Nanobody variants against acyl-CoA thioesterase

Target, acyl-CoA thioesterase: MTYTTQRKVRFEHCDPAGIVFYPRYFEMINATVEDWFEEVVQSGFNQLVASGRSVPTVAIETQFHAPSRLGENLAFHLVPLHAGRTSLKLEITATSKEQNRLTCQVTVVLIDLTTGRPLPWPETMRQHFSRNDT

Starting nanobody binder, numbered sequentially along its chain: EVQLVESGGGLVQPGRSLTLSCAASGFTVSGAMMGWYRQAPGKQRELVALIWGRNWAYADSVKGRFTISRDNAKNSIYLQMNSLRPEDTALYYCAKGEFIISGSDTGMRHYWGQGTQVTVSS

The two are predicted to dock like this:
């Protein structure tokens, strides 16, 4: 199952021509990852830190396909691509009017905030990393 | 050189309060991820609270009782500990965290203070 959330393009996201200034997409992408962890994985970032863990982003790769304009509603789609022992690769796409605006791959790592070392994903989280939505 | 000096520990009765202080040098606390950790006898060190940027987070065991704060002018962080319980007895450490993003070496490096003892006993 693809996780989908809607985000409105606001004035704060745009250059003077009313087109999304590209760094603002990364704020929206990060918010989508955070929301997915909270709503689907049921381990939001505050909850992770409270349990002594964090999921820093270690890699981002993005292709921009078309501009987005002030007032548009963007659908951000997230699917897990690959779960390693301590890492997780996610694909995020943004669409509007059935047109792909960007494709992004984000890699995060689960970190123990006390030891500073990567941790294996607990099964309670891994069960949500399957691309096959059953 | 990063240095962290904790103070404010002591012996207190259950239900009382203490404030821990951590004076930092060699870096600016406002630009860092800072935290309080504790280690009880016979247990592993555990996270108590973090502060970074305009954000903060607490371990579930202390939420609602402890408050982390930062004073940029004094380059210091604090831990206000209210409603203390015997299970809060531990050596409390101030720490600076620094994420290292380097492939297989990805993790967090900690710079630790020497710790300040808090003992909660009737």
């Amino acid at each position: 199952m693809t996780y989908t959330t809607q985000r409105k393009v606001r004035f704060e996201h745009c250059d003077p021509a009313g087109i999304v200034f590209y760094p603002r997409y990364f704020e929206m992408i990060n918010a989508t990852v955070e929301d997915w962890f909270e709503e689907v994985v049921q381990s939001g970032f505050n909850q992770l830190v409270a349990s002594g863990r964090s999921v820093p982003t270690v890699a981002i790769e993005t292709q921009f396909h078309a501009p987005s304009r002030l007032g548009e509603n963007l659908a951000f789609h997230l699917v897990p691509l690959h779960a390693g022992r301590t890492s997780l690769k996610l694909e995020i796409t943004a669409t509007s009017k059935e047109q792909n605006r960007l494709t992004c791959q984000v890699t995060v790592v689960l970190i123990d905030l006390t030891t500073g070392r990567p941790l294996p994903w607990p099964e309670t989280m891994r069960q949500h990393f399957s691309r096959n939505d059953t | 050189e990063v240095q962290l000096v904790e103070s404010g520990g002591g012996l207190v009765q259950p239900g009382r309060s203490l404030t821990l202080s951590c004076a930092a040098s060699g870096f600016t606390v406002s630009g860092a991820m800072m935290g309080w950790y504790r280690q009880a006898p016979g247990k592993q060190r555990e996270l108590v609270a973090l502060i970074w940027g305009r954000n903060w987070a607490y371990a579930d065991s202390v939420k609602g009782r402890f408050t982390i704060s930062r004073d940029n002018a004094k380059n210091s962080i604090y831990l206000q500990m209210n409603s203390l319980r015997p299970e809060d007895t531990a050596l409390y450490y101030c720490a600076k965290g620094e994420f290292i993003i380097s492939g297989s070496d990805t993790g967090m490096r900690h710079y630790w203070g020497q710790g300040t003892q808090v003992t909660v006993s009737s």

All structures and outcomes here were computed rather than measured, so every effect on binding is a prediction.

1. Leu50Glu, in the binder's CDR2, ranked worse than the starting design. Leu50 had rested against Val49, a hydrophobic residue on a target helix, and with glutamate in its place the binder could not be positioned reliably on the target. A carboxylate is costly to remove from water, and valine offers it no polar partner in return, which probably explains the result. Leucine was kept.

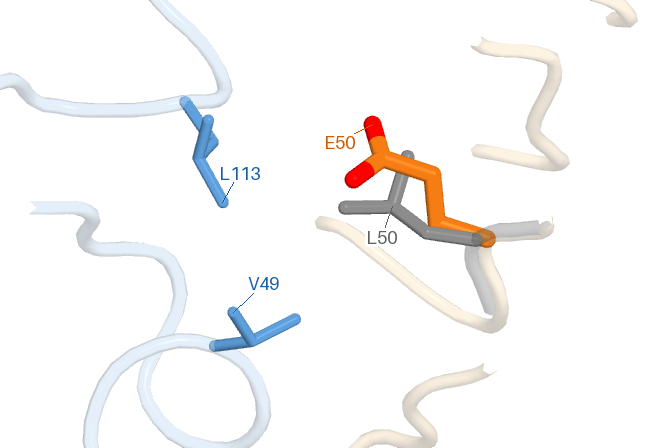
Leu50Glu laid onto the earlier design's pose, with the old side chain in gray, the new one in orange, and target residues Val49 and Leu113 in blue. Each close-up shows one of several predicted models, with close polar atoms joined by dashes; the text goes by what most predictions agree on, which may be fewer bonds.

2. Leu50Phe, at the same position, was predicted to diminish binding relative to the start. Where leucine had met target Val49, the phenylalanine variant gave no dependable model of the complex. Both side chains are hydrophobic, so that property alone seemed insufficient. A broad, rigid ring may fit poorly in a space that suits a smaller, branched chain. The edit was dropped.

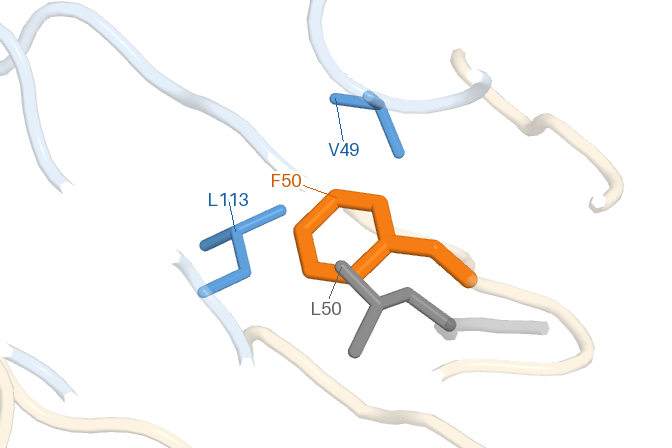
Leu50Phe shown with target residues Val49 and Leu113.

3. His110Leu, in CDR3, was predicted to be harmful compared with the starting design. His110 had formed a hydrogen bond to the backbone of Leu113 and leaned against Thr114, both in a target loop. The variant's placement was uncertain, but a leucine side chain cannot form hydrogen bonds, so loss of that polar link is a plausible cause. The start remained the best design so far.

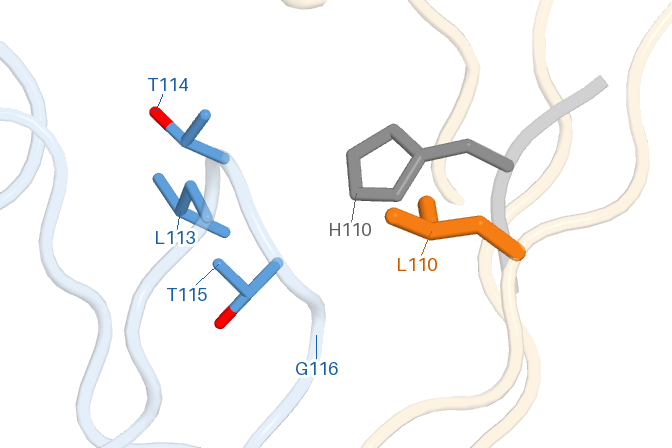
His110Leu beside target residues Leu113, Thr114, Thr115 and Gly116.

4. With Phe99Tyr, in CDR3, the modelled interface improved over the start. Phe99 had lain against Pro56 in a target loop. Tyrosine preserved that contact and added a hydrogen bond to target Ser54. The two side chains differ only by a hydroxyl group, so the gain probably came from reaching a polar partner while the aromatic ring stayed against the proline. This became the best design so far.

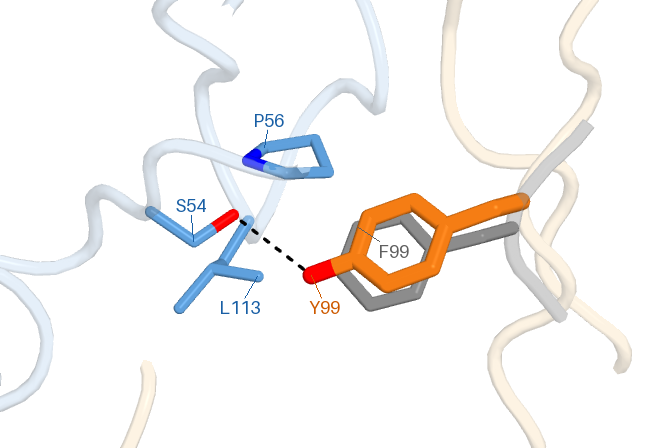
Phe99Tyr with target residues Ser54, Pro56 and Leu113.

5. Thr106Pro, in CDR3, was predicted to be harmless, ranking about level with the Tyr99 design. In that design Thr106 touched target Val109, whereas proline touched both Val109 and Val58, which lie on target strands. Proline's nonpolar ring is a reasonable match for two valines, but it also restricts the backbone, and the effects may have offset each other. The added contact brought no clear advantage, and threonine stayed.

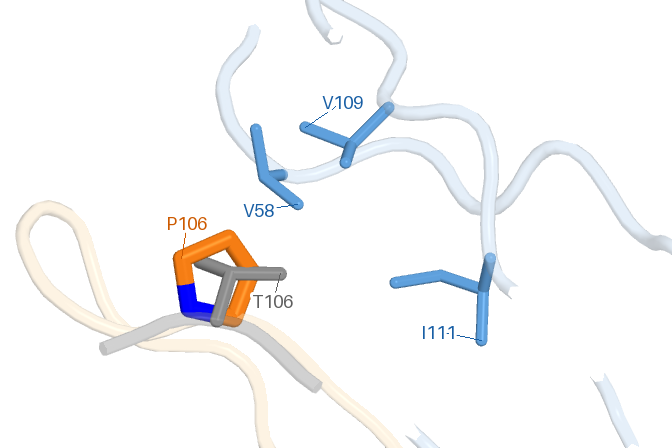
Thr106Pro near target residues Val58, Val109 and Ile111.

6. Met108Thr, in CDR3, ranked far worse than the best design so far. Met108 had nestled against target Leu113 and Gly116, with a hydrogen bond joining its backbone to that of Gly116. No trustworthy bound arrangement emerged for the variant. Threonine is short, polar and branched close to the backbone, so it probably could not reproduce the fit of methionine's long, flexible chain. Even a backbone hydrogen bond can depend on a side chain to hold it in position. Methionine was retained.

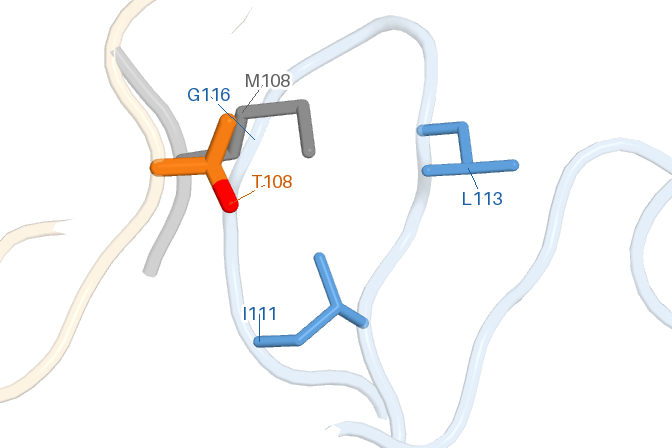
Met108Thr superimposed on the earlier design's pose, with target residues Ile111, Leu113 and Gly116.

7. Leu50Lys, in CDR2, was expected to reduce affinity sharply relative to the best design so far. Leucine's contact with target Val49 gave way to a complex too uncertain to interpret. Lysine would bring a charged amino group to a nonpolar spot. Since an acid, a base and an aromatic ring had all fared worse here, the position appeared to favor an uncharged aliphatic side chain of about leucine's size. Leu50 stayed.

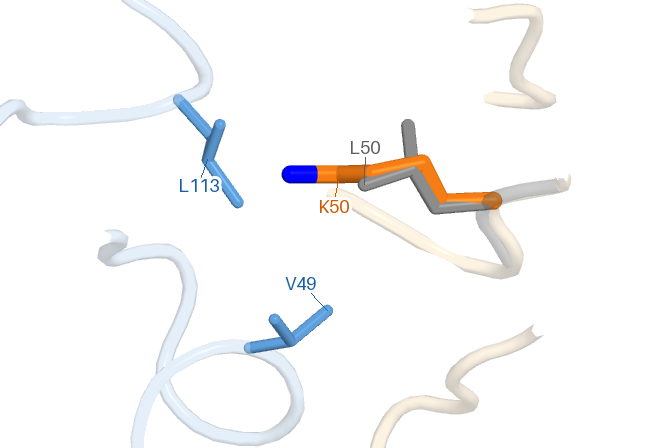
Leu50Lys overlaid on the earlier design's pose, with target residues Val49 and Leu113.

8. Met108His, in CDR3, was predicted to be very harmful compared with the best design so far. Methionine's contacts with target Leu113 and Gly116, including the backbone hydrogen bond, could not be assessed in the variant because its docking was unreliable. Histidine reaches farther than threonine, but its ring is rigid and polar. Together the two results suggested that this target loop suits a pliable, nonpolar side chain, and the edit was set aside.

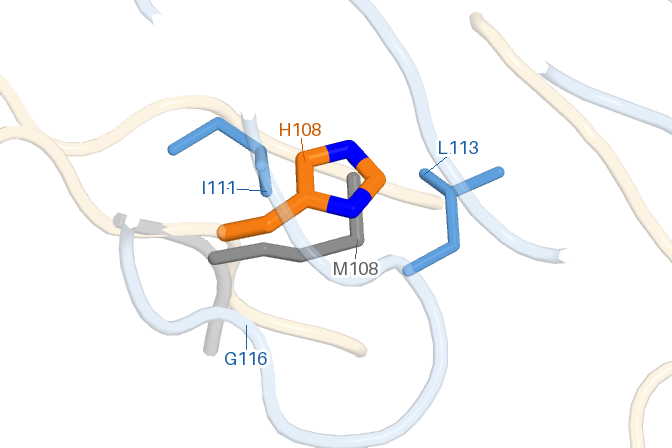
Met108His alongside target residues Ile111, Leu113 and Gly116.

9. Asn55Arg, in CDR2, was predicted to boost binding over the best design so far. Asn55 had made no consistent contact with the target, while arginine formed a salt bridge with Glu34 on a target helix. Its greater length and positive charge probably let a previously idle position reach an acidic partner. The edit was carried forward together with Tyr99.

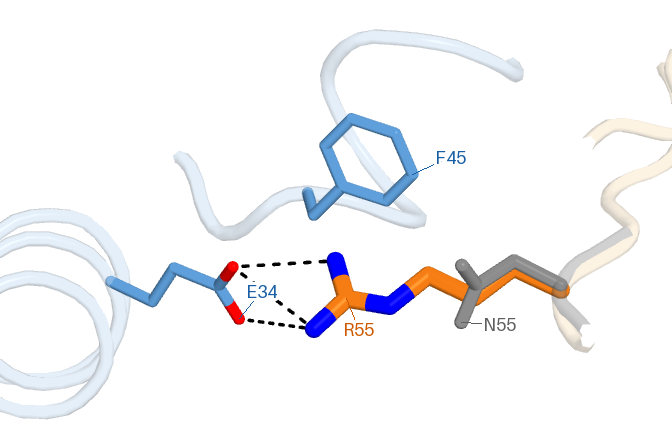
Asn55Arg with target residues Glu34 and Phe45.

10. With Tyr99Met, in CDR3, the modelled interface deteriorated greatly from that of the best design so far. Methionine still touched target Pro56, but the hydrogen bond to target Ser54 was gone. Contacts also disappeared elsewhere, between binder Tyr37 and target Leu113 and between binder Met108 and target Gly116. These wider losses suggest that a rigid aromatic ring at position 99 helped to seat other parts of the binder. Tyrosine was kept.

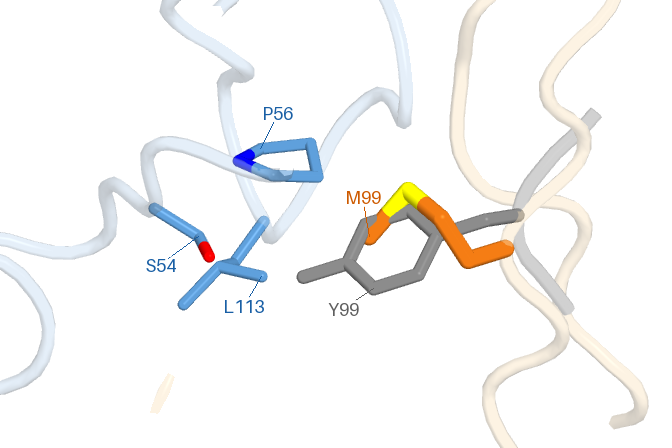
Tyr99Met shown with target residues Ser54, Pro56 and Leu113.

11. Ala57Phe, in CDR2, was predicted to diminish binding severely relative to the best design so far. Alanine's methyl group had sat against target Val49, and the phenylalanine variant had no well-defined position on the target. When a side chain as short as alanine already makes contact, there may be little spare room, so the ring probably crowded the target helix. Alanine remained.

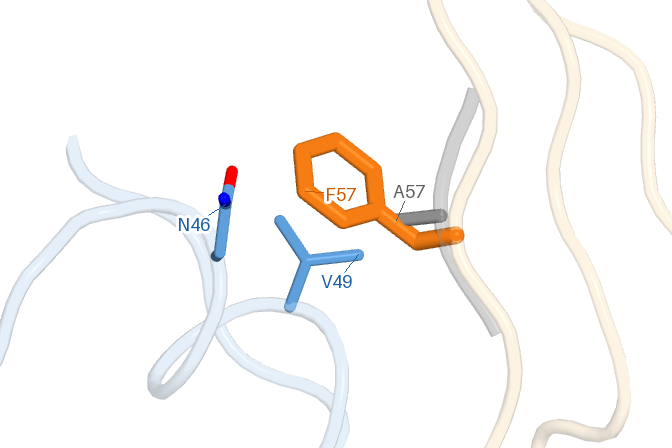
Ala57Phe beside target residues Asn46 and Val49.

12. Tyr58Asp, in the binder's CDR2, ranked better than the best design so far. The tyrosine had only grazed target Ala50, and aspartate was likewise at the fringe of target Val49 and Ala50. The clearer change was at the binder's framework residue Asp60, which now settled against target Ala50 and formed a hydrogen bond with it, backbone to backbone. The benefit may therefore have been indirect, with removal of the bulky ring letting the neighbouring segment approach the helix. Asp58 was carried forward with Arg55 and Tyr99.

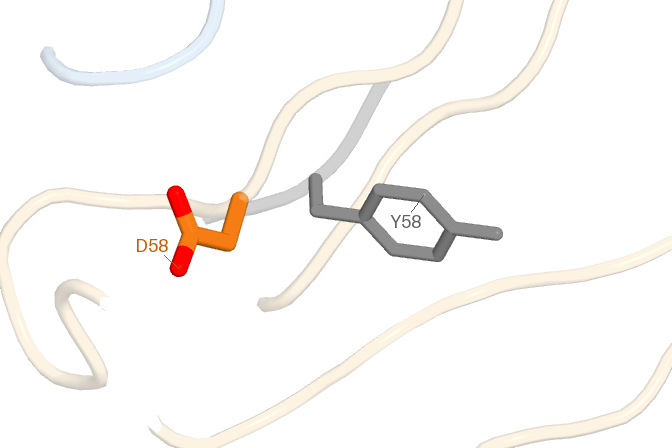
Tyr58Asp in the binder, with no target residue near enough to be drawn.

13. Tyr99Ile + Met108Asn, both in CDR3, ranked far worse than the best design so far. Tyr99 had engaged target Ser54 and Pro56, and Met108 had engaged target Leu113 and Gly116, but the new complex was too uncertain for contacts to be assigned. Isoleucine lacks the ring and hydroxyl of tyrosine, and asparagine is shorter and more polar than methionine. The result agreed with earlier substitutions at both positions, though it could not be apportioned between the edits. Neither was kept.

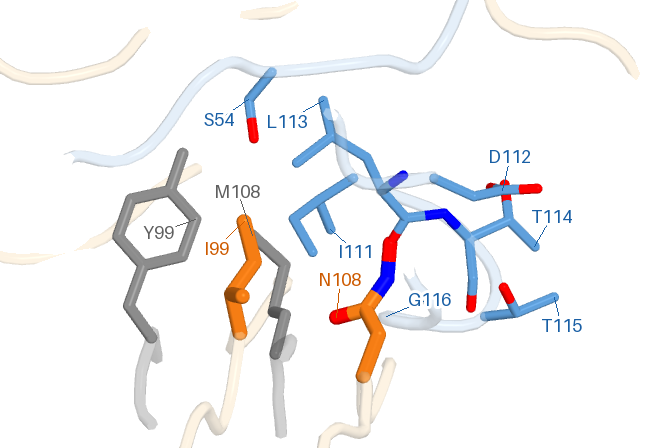
Tyr99Ile + Met108Asn with target Ser54 and the target stretch from Ile111 to Gly116.

14. Tyr99Phe + Gly107Met, both in CDR3, was expected to enhance affinity over the best design so far. Returning to phenylalanine gave up the hydrogen bond to target Ser54, preserved the contact with target Pro56 and added one with target Ile111. Position 107 only brushed target Ile111 and Gly116, whether it was glycine or methionine. These contacts do not fully explain the gain, especially as tyrosine had outranked phenylalanine in design 4. Replacing a flexible glycine might have altered how CDR3 presented the ring, but neither edit was tested alone in this background. Both were carried forward.

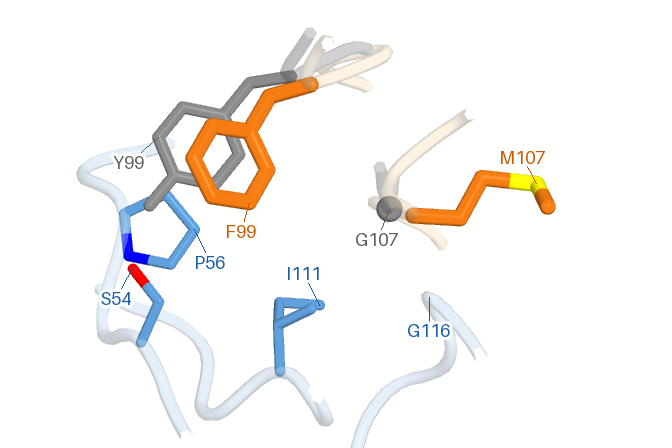
Tyr99Phe + Gly107Met with target residues Ser54, Pro56, Ile111 and Gly116.

15. Arg55Lys, in CDR2, left predicted binding about the same as in the best design so far. Arg55 by now lay against target Phe45 as well as forming its salt bridge with target Glu34, and lysine made both interactions. Each residue carries a positive charge at the end of a long chain, which seemed to matter more than the shape of the charged group. Arginine was retained.

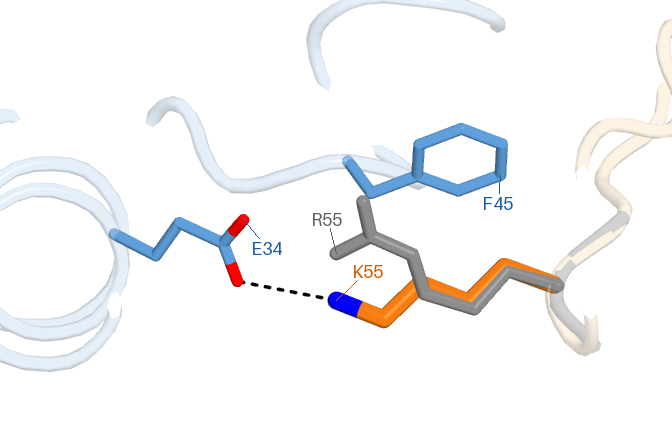
Arg55Lys near target residues Glu34 and Phe45.

The best design overall was design 14, which differed from the start by Asn55Arg + Tyr58Asp + Gly107Met, position 99 having returned to phenylalanine. It ranked far better than the start, and its interface was predicted with confidence.

Final nanobody: EVQLVESGGGLVQPGRSLTLSCAASGFTVSGAMMGWYRQAPGKQRELVALIWGRRWADADSVKGRFTISRDNAKNSIYLQMNSLRPEDTALYYCAKGEFIISGSDTMMRHYWGQGTQVTVSS

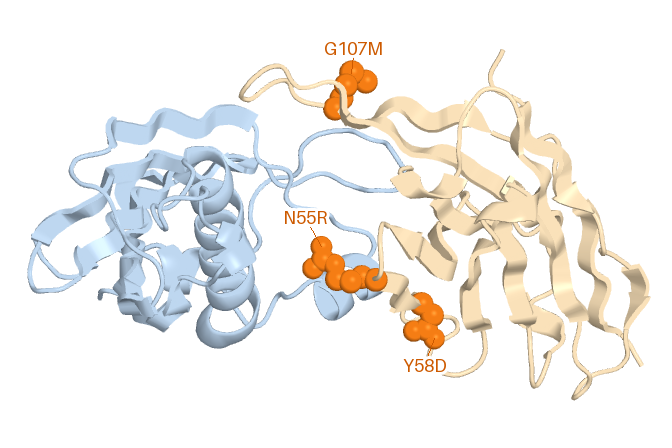
The whole final complex, with the target in pale blue, the binder in pale orange, and the side chains that differ from the start as orange spheres.

Against this target, the predictions favored a binder that held the target loop from Ile111 to Gly116 through close packing and hydrogen bonds to its backbone. Binder Tyr37 and His110 bonded to the backbone of target Leu113, binder Leu47 touched that same residue, and binder Met108 bonded to target Gly116. Flexible, nonpolar methionine was strongly preferred to threonine or histidine at 108, and hydrogen-bonding histidine to leucine at 110. Binder position 99 did best with an aromatic ring against target Pro56, either tyrosine or, in company with Met107, phenylalanine. Binder Ile101 and Thr106 covered target Val58, and proline was tolerated at 106.

Along the target's helices, the predictions favored a medium aliphatic side chain at binder position 50 and a small one at 57, both facing target Val49, along with a long, positive side chain at 55 for target Glu34. Aspartate was preferred to tyrosine at binder position 58, where it came with a backbone hydrogen bond between binder Asp60 and target Ala50. The binder changes to avoid, by these predictions, were a charge or an aromatic ring at 50, bulk at 57, loss of the ring at 99, polar replacements at 108, and loss of the hydrogen-bonding side chain at 110.